# A minibinder against the loops of ribosomal protein L7ae

The surface covered by this binder consisted mostly of loops, with exposed backbone, several acidic side chains and a few hydrophobic ones. It belongs to the 50S ribosomal protein L7ae from Bacillota, and the starting binder was a helical miniprotein of 72 residues.

Target sequence: MNLDLLKRSNKSVGTKQAIKAVQKGLAVQVLIAEDAESHIVTPLYELCAEKNVEVIKVDSMAALGKACGIDVGTASVAILK

Starting binder: MTPAQLATLIRHAESFRRFFEKNGFPRAWRLLVEYKRRGLADEAGAAELLRRFTPAERAILRRAYQAYLDNQ

The two are predicted to dock like this:
Amino acid sequence: MNLDLLKRSNKSVGTKQAIKAVQKGLAVQVLIAEDAESHIVTPLYELCAEKNVEVIKVDSMAALGKACGIDVGTASVAILK
Amino acid sequence: MTPAQLATLIRHAESFRRFFEKNGFPRAWRLLVEYKRRGLADEAGAAELLRRFTPAERAILRRAYQAYLDNQ
Repeated sequence: MNLDLLKRSNKSVGTKQAIKAVQKGLAVQVLIAEDAESHIVTPLYELCAEKNVEVIKVDSMAALGKACGIDVGTASVAILK
Repeated sequence: MTPAQLATLIRHAESFRRFFEKNGFPRAWRLLVEYKRRGLADEAGAAELLRRFTPAERAILRRAYQAYLDNQ
């Protein structure tokens, strides 16, 4: 995954926001950090499987946050249409 | 801030490097990293660390925890 493109992409940052985007059919794909708390991200994994939305794992919350251009790590990001 | 909340920040110390540096609290971040490296990311380690922070550092740590919640 080329994370440099993520900074310029239309996106929803955060697991709750990603869930909403997937529920609404707005998500092209979802990125989830491997070091995120399981209980936080498990519902998003399940929803993406149900809706057939591709999930790409990213090594860490820190790497994902940096790729999004924010000052903190993030557990999940939805890439939007 | 509770020791459980601080333990979470210790476990995710790498997520906050830029946050603490931009807010002028690099010591707070370095201590989070130190405790993570020492395996002290439990409530007991966090309680010990919490006593070492200044009131200003505790305030910025509360903001870091809110940012963690907002971005998980």

The binder's first helix ran from target Glu37 to the loop carrying target Asp71, Val72 and Gly73. Its fourth helix and C-terminus met the same loop and reached target Thr15, Ile40 and Met61.

All structures and effects described here were computed, and none was confirmed by experiment. Each variant was compared with the parent sequence, meaning the best design up to that point.

## The first helix and the C-terminal end

Phe16Trp enlarged a ring in the binder's first helix that rested against target Val72. The swap was predicted to weaken binding and was dropped. The variant could not be placed reliably on the target, so it had no contacts to interpret, though the indole may have been too bulky for the site.

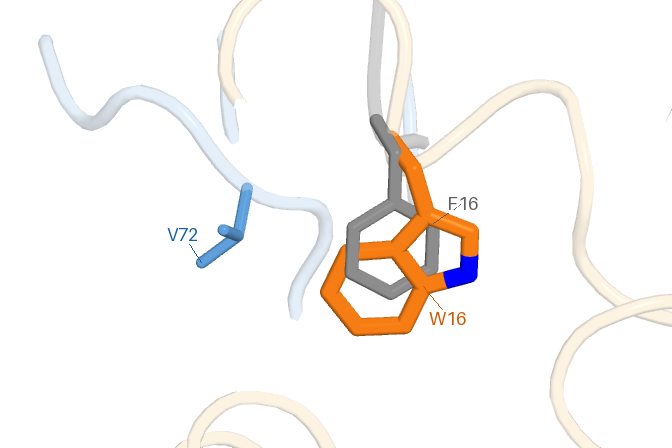
Binder swap Phe16Trp beside target Val72, with the old side chain in gray, the new one in orange and the target in blue. Only one of the repeated predictions is pictured each time, with dashes for its possible hydrogen bonds; the discussion ignores those that don't recur across predictions.

Ser15Ala + Phe19Gln + Lys22Ala + Gln72Phe altered both ends of the binder. Ser15 and Phe19 had made main-chain hydrogen bonds to target Gly73 and Asp71, respectively, and Phe19 also touched target Val72. Binder Lys22 formed a salt bridge with target Asp71, while binder Gln72 bonded to target Thr15 and lay against Ile40. Predicted affinity was lower, and the binding geometry became uncertain. Losing a charge pair and a hydrophobic contact could explain this, but no swap could be singled out.

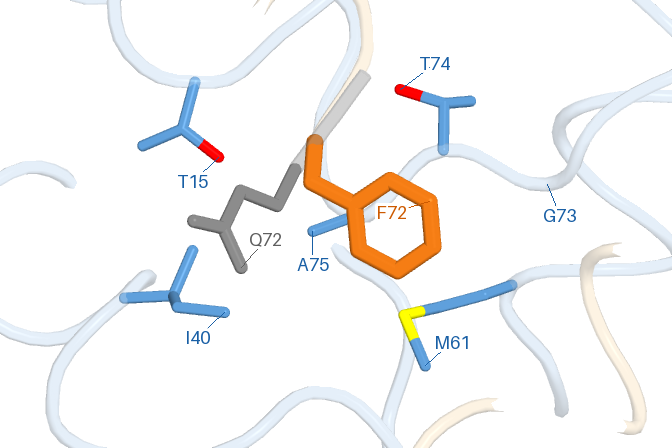
Binder swap Gln72Phe among target Thr15, Ile40, Met61 and Ala75.

In Phe19Trp + Asn71Gly, both binder positions had touched target Val72, and Asn71 also contacted target Thr74 and hydrogen-bonded through its backbone to Thr74 and Ala75. The pair was predicted to diminish binding sharply, with no dependable model of the complex. Glycine may have removed packing and frayed the end of the fourth helix, or tryptophan may have crowded the target loop.

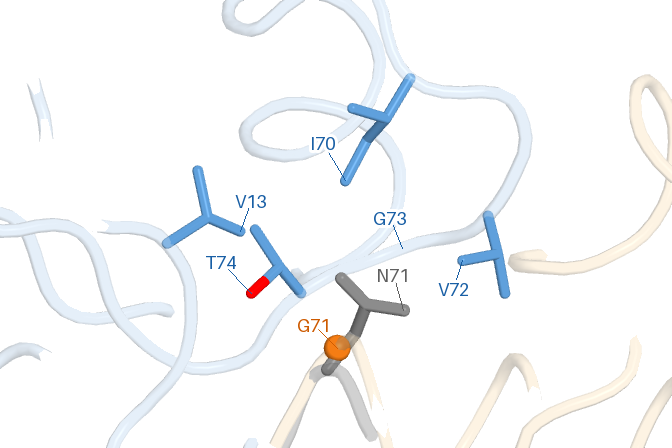
Binder swap Asn71Gly near target Val13, Val72 and Thr74.

Ser15Gln + Gln72Lys changed the binder residues whose backbones held target Gly73 and Thr15. Predicted affinity was about the same, and the parent sequence stayed. Those backbone bonds survived and Gln15 reached target Met61, but binder Arg11 lost its salt bridge to target Glu37 and binder Tyr68 lost contact with Met61. The gains and losses may have cancelled.

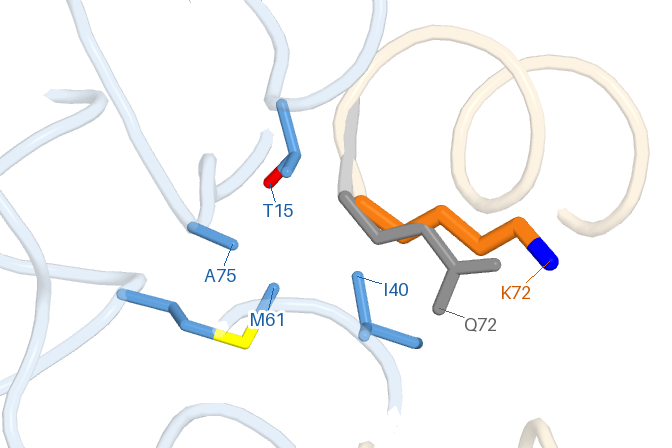
Binder swap Gln72Lys with target Thr15, Ile40, Met61 and Ala75.

Ser15Asn + Gln72Pro revisited the same partners of target Gly73 and Thr15. Here predicted affinity was far lower, and no trustworthy arrangement emerged. Proline lacks an amide hydrogen and restricts the main chain, a plausible liability where the binder bonded through its backbone, although asparagine, a poor helix former, may have contributed.

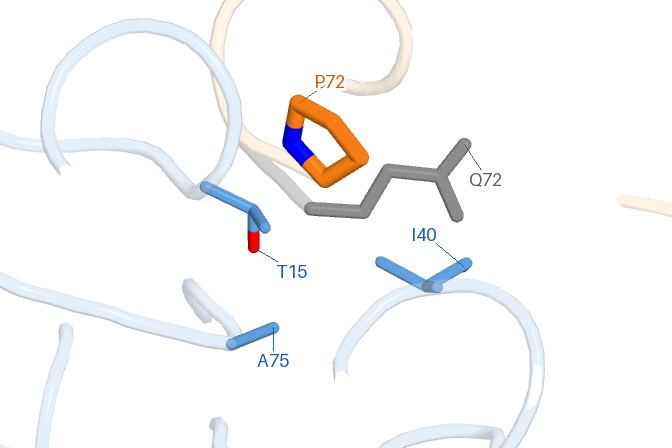
Binder swap Gln72Pro beside target Thr15, Ile40 and Ala75.

Phe19Leu put a smaller, aliphatic side chain at the binder position contacting target Asp71 and Val72. Predicted binding was essentially unchanged, and the swap was not adopted. Leucine kept both the backbone bond and the packing, suggesting that neither required an aromatic ring.

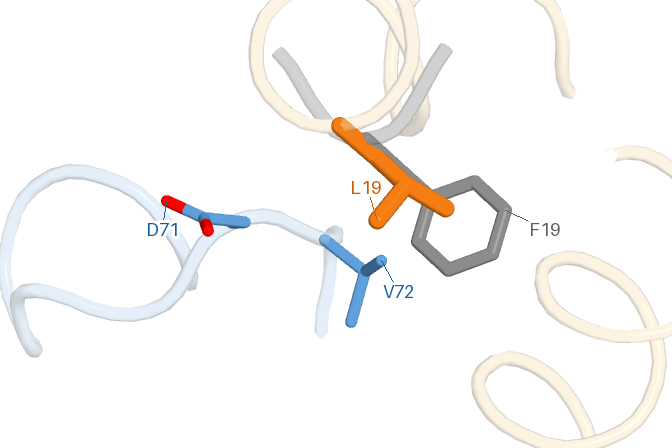
Binder swap Phe19Leu next to target Asp71 and Val72.

## Around target Met61

Ser15Tyr placed a large ring where the binder's first helix approached the backbone of target Gly73. It was predicted to weaken binding greatly, leaving the binder's position unresolved. Since glutamine had been tolerated here in a paired swap, the trouble was probably rigid bulk more than length.

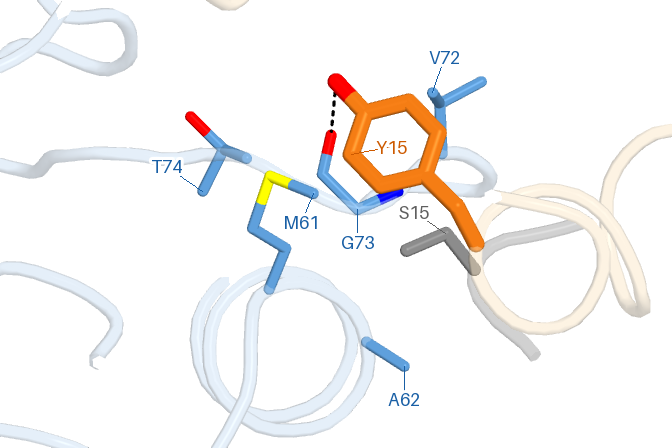
Binder swap Ser15Tyr among target Met61, Ala62 and Gly73.

Ser15Ala + Tyr68Phe removed two binder hydroxyls, one from the residue bonded to target Gly73 and one from the ring lying on target Met61. Predicted affinity was much lower, and the complex could not be modelled with confidence. Either hydroxyl might have mattered, but the starting contacts did not explain so large a loss.

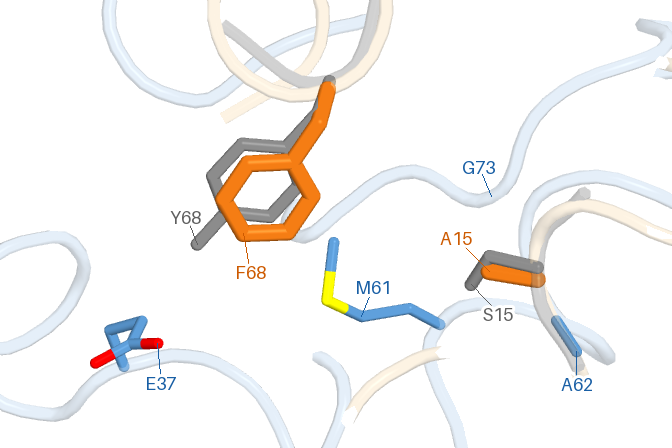
Binder swaps Ser15Ala + Tyr68Phe with target Glu37, Met61, Ala62 and Gly73.

His12Tyr replaced a histidine in the binder's first helix that hydrogen-bonded to target Glu37. This swap was predicted to boost binding greatly, and the variant became the parent sequence. Tyr12 lay against target Asp35 and Met61 and hydrogen-bonded to the Asp35 backbone, while binder Ser15 gained a bond to the backbone of target Ala62. Tyrosine probably suited the site because its ring could cover the methionine while its hydroxyl reached exposed main chain.

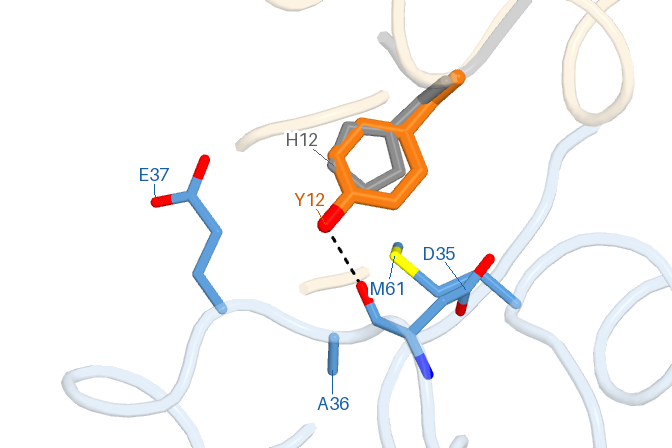
Binder swap His12Tyr beside target Asp35, Ala36, Glu37 and Met61.

## Along the target loop at Asp71 and Val72

Arg18Glu + Phe19Leu + Lys22Arg + Asn71Ser changed both binder residues that formed salt bridges with target Asp71, along with two that touched target Val72. The combination was predicted to diminish binding severely and gave no reliable placement. Glutamate facing an aspartate was a likely source of repulsion, though the short serine may also have given up packing.

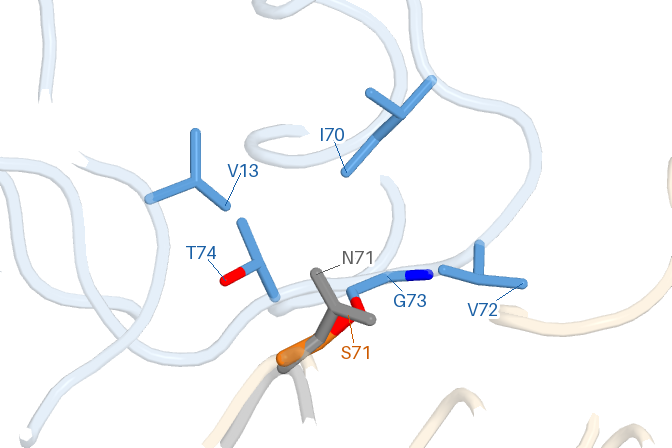
Binder swap Asn71Ser near target Val13, Val72 and Thr74.

Phe19Leu was then tried alone in the Tyr12 binder, where the phenylalanine still contacted target Asp71 and Val72. Predicted affinity hardly moved, so the parent sequence was retained. Leucine again preserved both contacts, and binder Ala67 settled against target Val72 with no evident benefit.

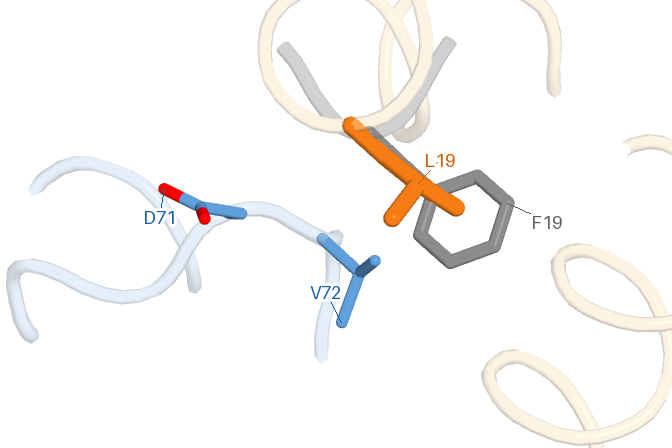
Binder swap Phe19Leu with target Asp71 and Val72.

Phe19Tyr + Gln72His added a hydroxyl to the binder ring on target Val72 and replaced the terminal residue that met target Thr15 and Ile40. Far lower affinity was predicted, without a well-defined complex. A polar group may have been unwelcome beside the valine, or histidine may have fitted the terminus poorly.

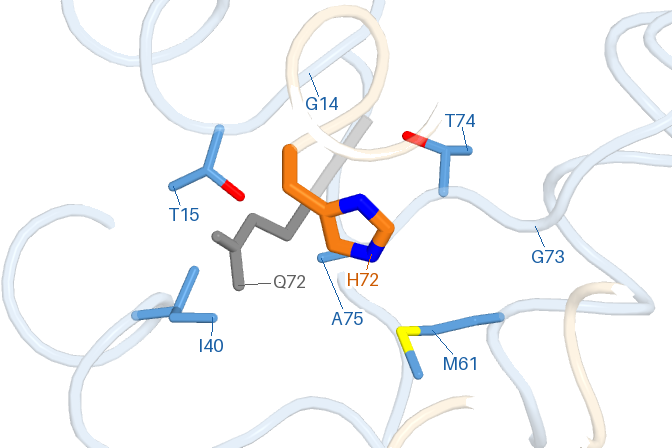
Binder swap Gln72His among target Thr15, Ile40, Met61 and Ala75.

Ala67Gln lengthened a residue in the binder's fourth helix that only grazed target Val72. It was predicted to weaken binding and was set aside. Gln67 now pressed on that valine, while binder Asn71 lost its own packing there and gained hydrogen bonds to the backbone of target Val72 and Gly73. Binder Ser15 also packed against target Ala62. The added contacts did not account for the decline, which perhaps reflected the cost of partly burying an amide.

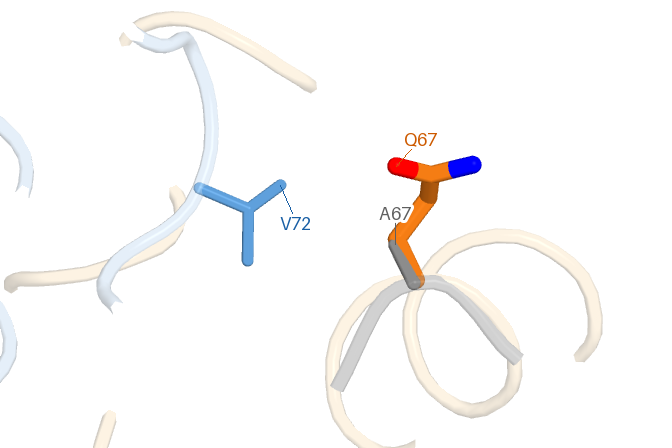
Binder swap Ala67Gln beside target Val72.

## The binder's terminus and its neighbours

Thr8Tyr + Arg11Asn + Phe16Tyr + Gln72Phe spanned the interface. Binder Thr8 had brushed target Glu37 and binder Arg11 had paired with its charge, while the other two positions touched target Val72 and the Thr15 and Ile40 patch, respectively. Predicted affinity was much lower, and the docking was uncertain. Three new aromatic side chains may have been hard to accommodate, but their effects could not be separated from removal of the arginine.

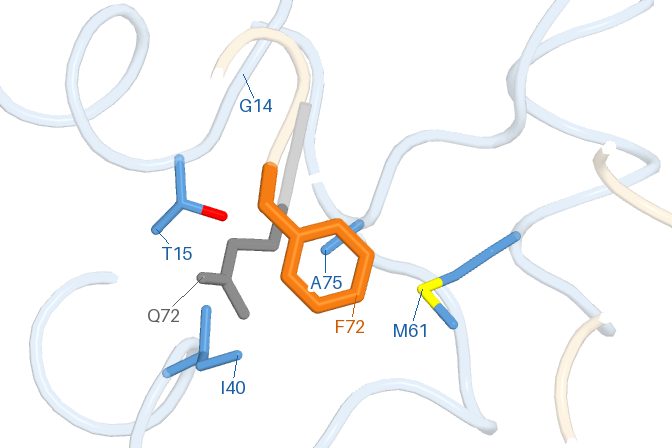
Binder swap Gln72Phe near target Gly14, Thr15, Ile40 and Met61.

Arg18Asn + Ala67Pro + Asn71Gln + Gln72Pro changed a salt-bridge partner of target Asp71, the alanine near target Val72, and the two binder residues bonded to target Thr74, Ala75 and Thr15. The set was predicted to weaken binding drastically, and no convincing bound structure resulted. The prolines plausibly distorted the fourth helix and terminus, with the missing charge adding to the cost.

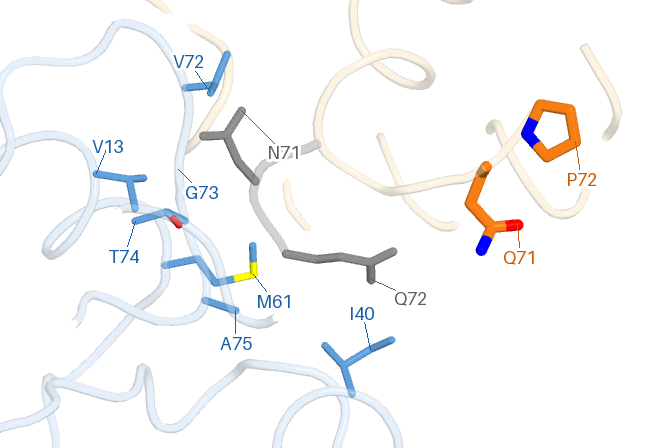
Binder swaps Asn71Gln + Gln72Pro, overlaid on the pose of the parent sequence, near target Ile40, Val72, Thr74 and Ala75.

Phe19Leu + Gln72Arg changed the binder ring on target Val72 and the glutamine against target Thr15 and Ile40. Predicted affinity was higher, and both swaps entered the parent sequence. The earlier contacts at both positions held, Arg72 added a salt bridge to target Glu37, and binder Ala67 met target Val72. Because Phe19Leu alone had been neutral in this background, the arginine and its charge pair were the likely source of the gain.

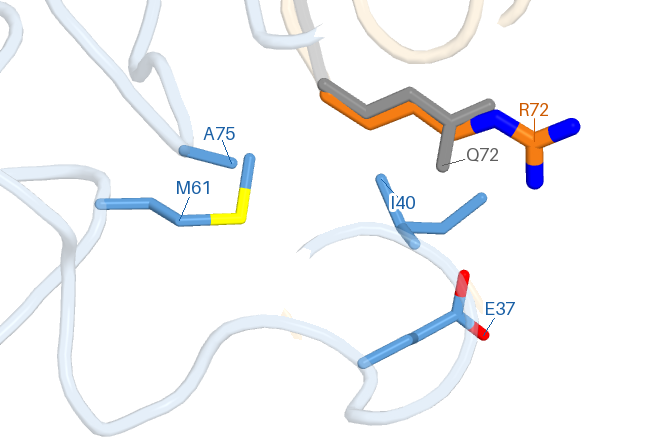
Binder swap Gln72Arg with target Glu37, Ile40, Met61 and Ala75.

Glu48Arg + Ile60Met + Tyr68Phe + Asn71Met altered the binder's third and fourth helices. The first two positions had no consistent target contact. Tyr68 by now hydrogen-bonded to target Glu37 as well as touching Met61, and binder Asn71 lay against target Val72 and Thr74. The variant was predicted to strengthen binding and was carried forward.

Binder Phe68 rested on target Glu37 and Met61, and binder Met71 kept the asparagine's packing partners and backbone bonds. Binder Arg48 and Met60 still made no lasting contact, and Ala67 drew away from target Val72. More hydrophobic packing at positions 68 and 71 was a reasonable explanation, but no variant isolated any of the four swaps.

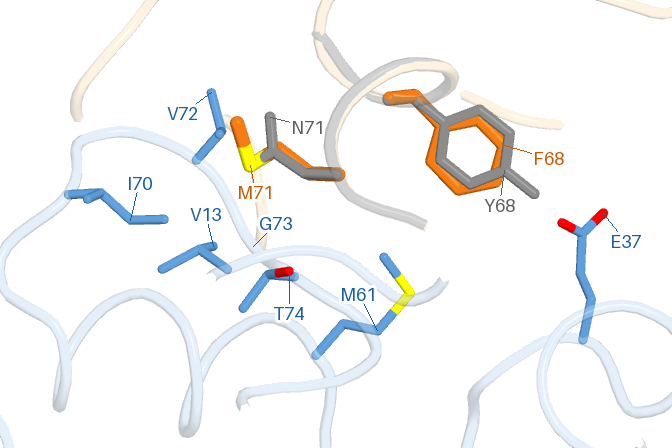
Binder swaps Tyr68Phe + Asn71Met among target Glu37, Met61, Val72 and Thr74.

## The interface as a whole

The best design carried His12Tyr + Phe19Leu + Glu48Arg + Ile60Met + Tyr68Phe + Asn71Met + Gln72Arg, and its predicted affinity was far higher than that of the starting binder. Its interface was modelled with confidence.

Final binder: MTPAQLATLIRYAESFRRLFEKNGFPRAWRLLVEYKRRGLADEAGAARLLRRFTPAERAMLRRAYQAFLDMR

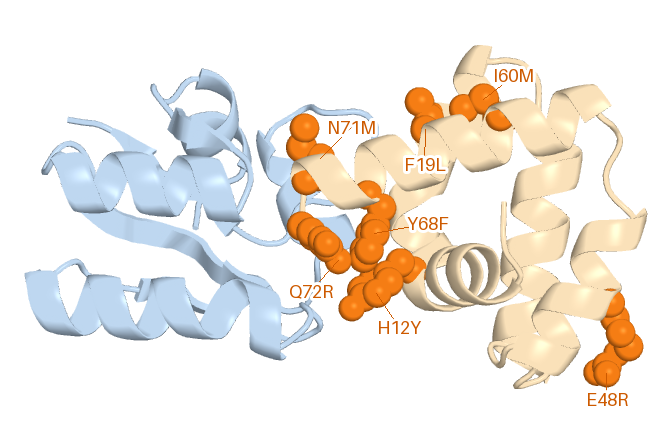
The whole final complex, with the target in pale blue, the binder in pale orange and side chains that differ from the start as orange spheres.

The predictions favored a binder that hydrogen-bonded to the target's exposed backbone while covering its Met61 and Val72. The clearest preference was for tyrosine at binder position 12, against target Asp35 and Met61. Serine suited the close approach at binder position 15, and either leucine or phenylalanine served at 19. Positive side chains matched the acidic residues, with binder Arg18 and Lys22 at target Asp71 and binder Arg72 at target Glu37. Binder Phe68 and Met71 were favored as part of a group, and the main chain of the last two residues tied the terminus to target Thr15, Thr74 and Ala75.

Single swaps in the binder argued against tyrosine at 15, tryptophan at 16 and glutamine at 67. Less directly, since they came in combinations, the predictions also disfavored alanine at 15, an acid facing target Asp71, very small residues at binder position 71, aromatic rings at 72, and proline in the fourth helix or at the terminus.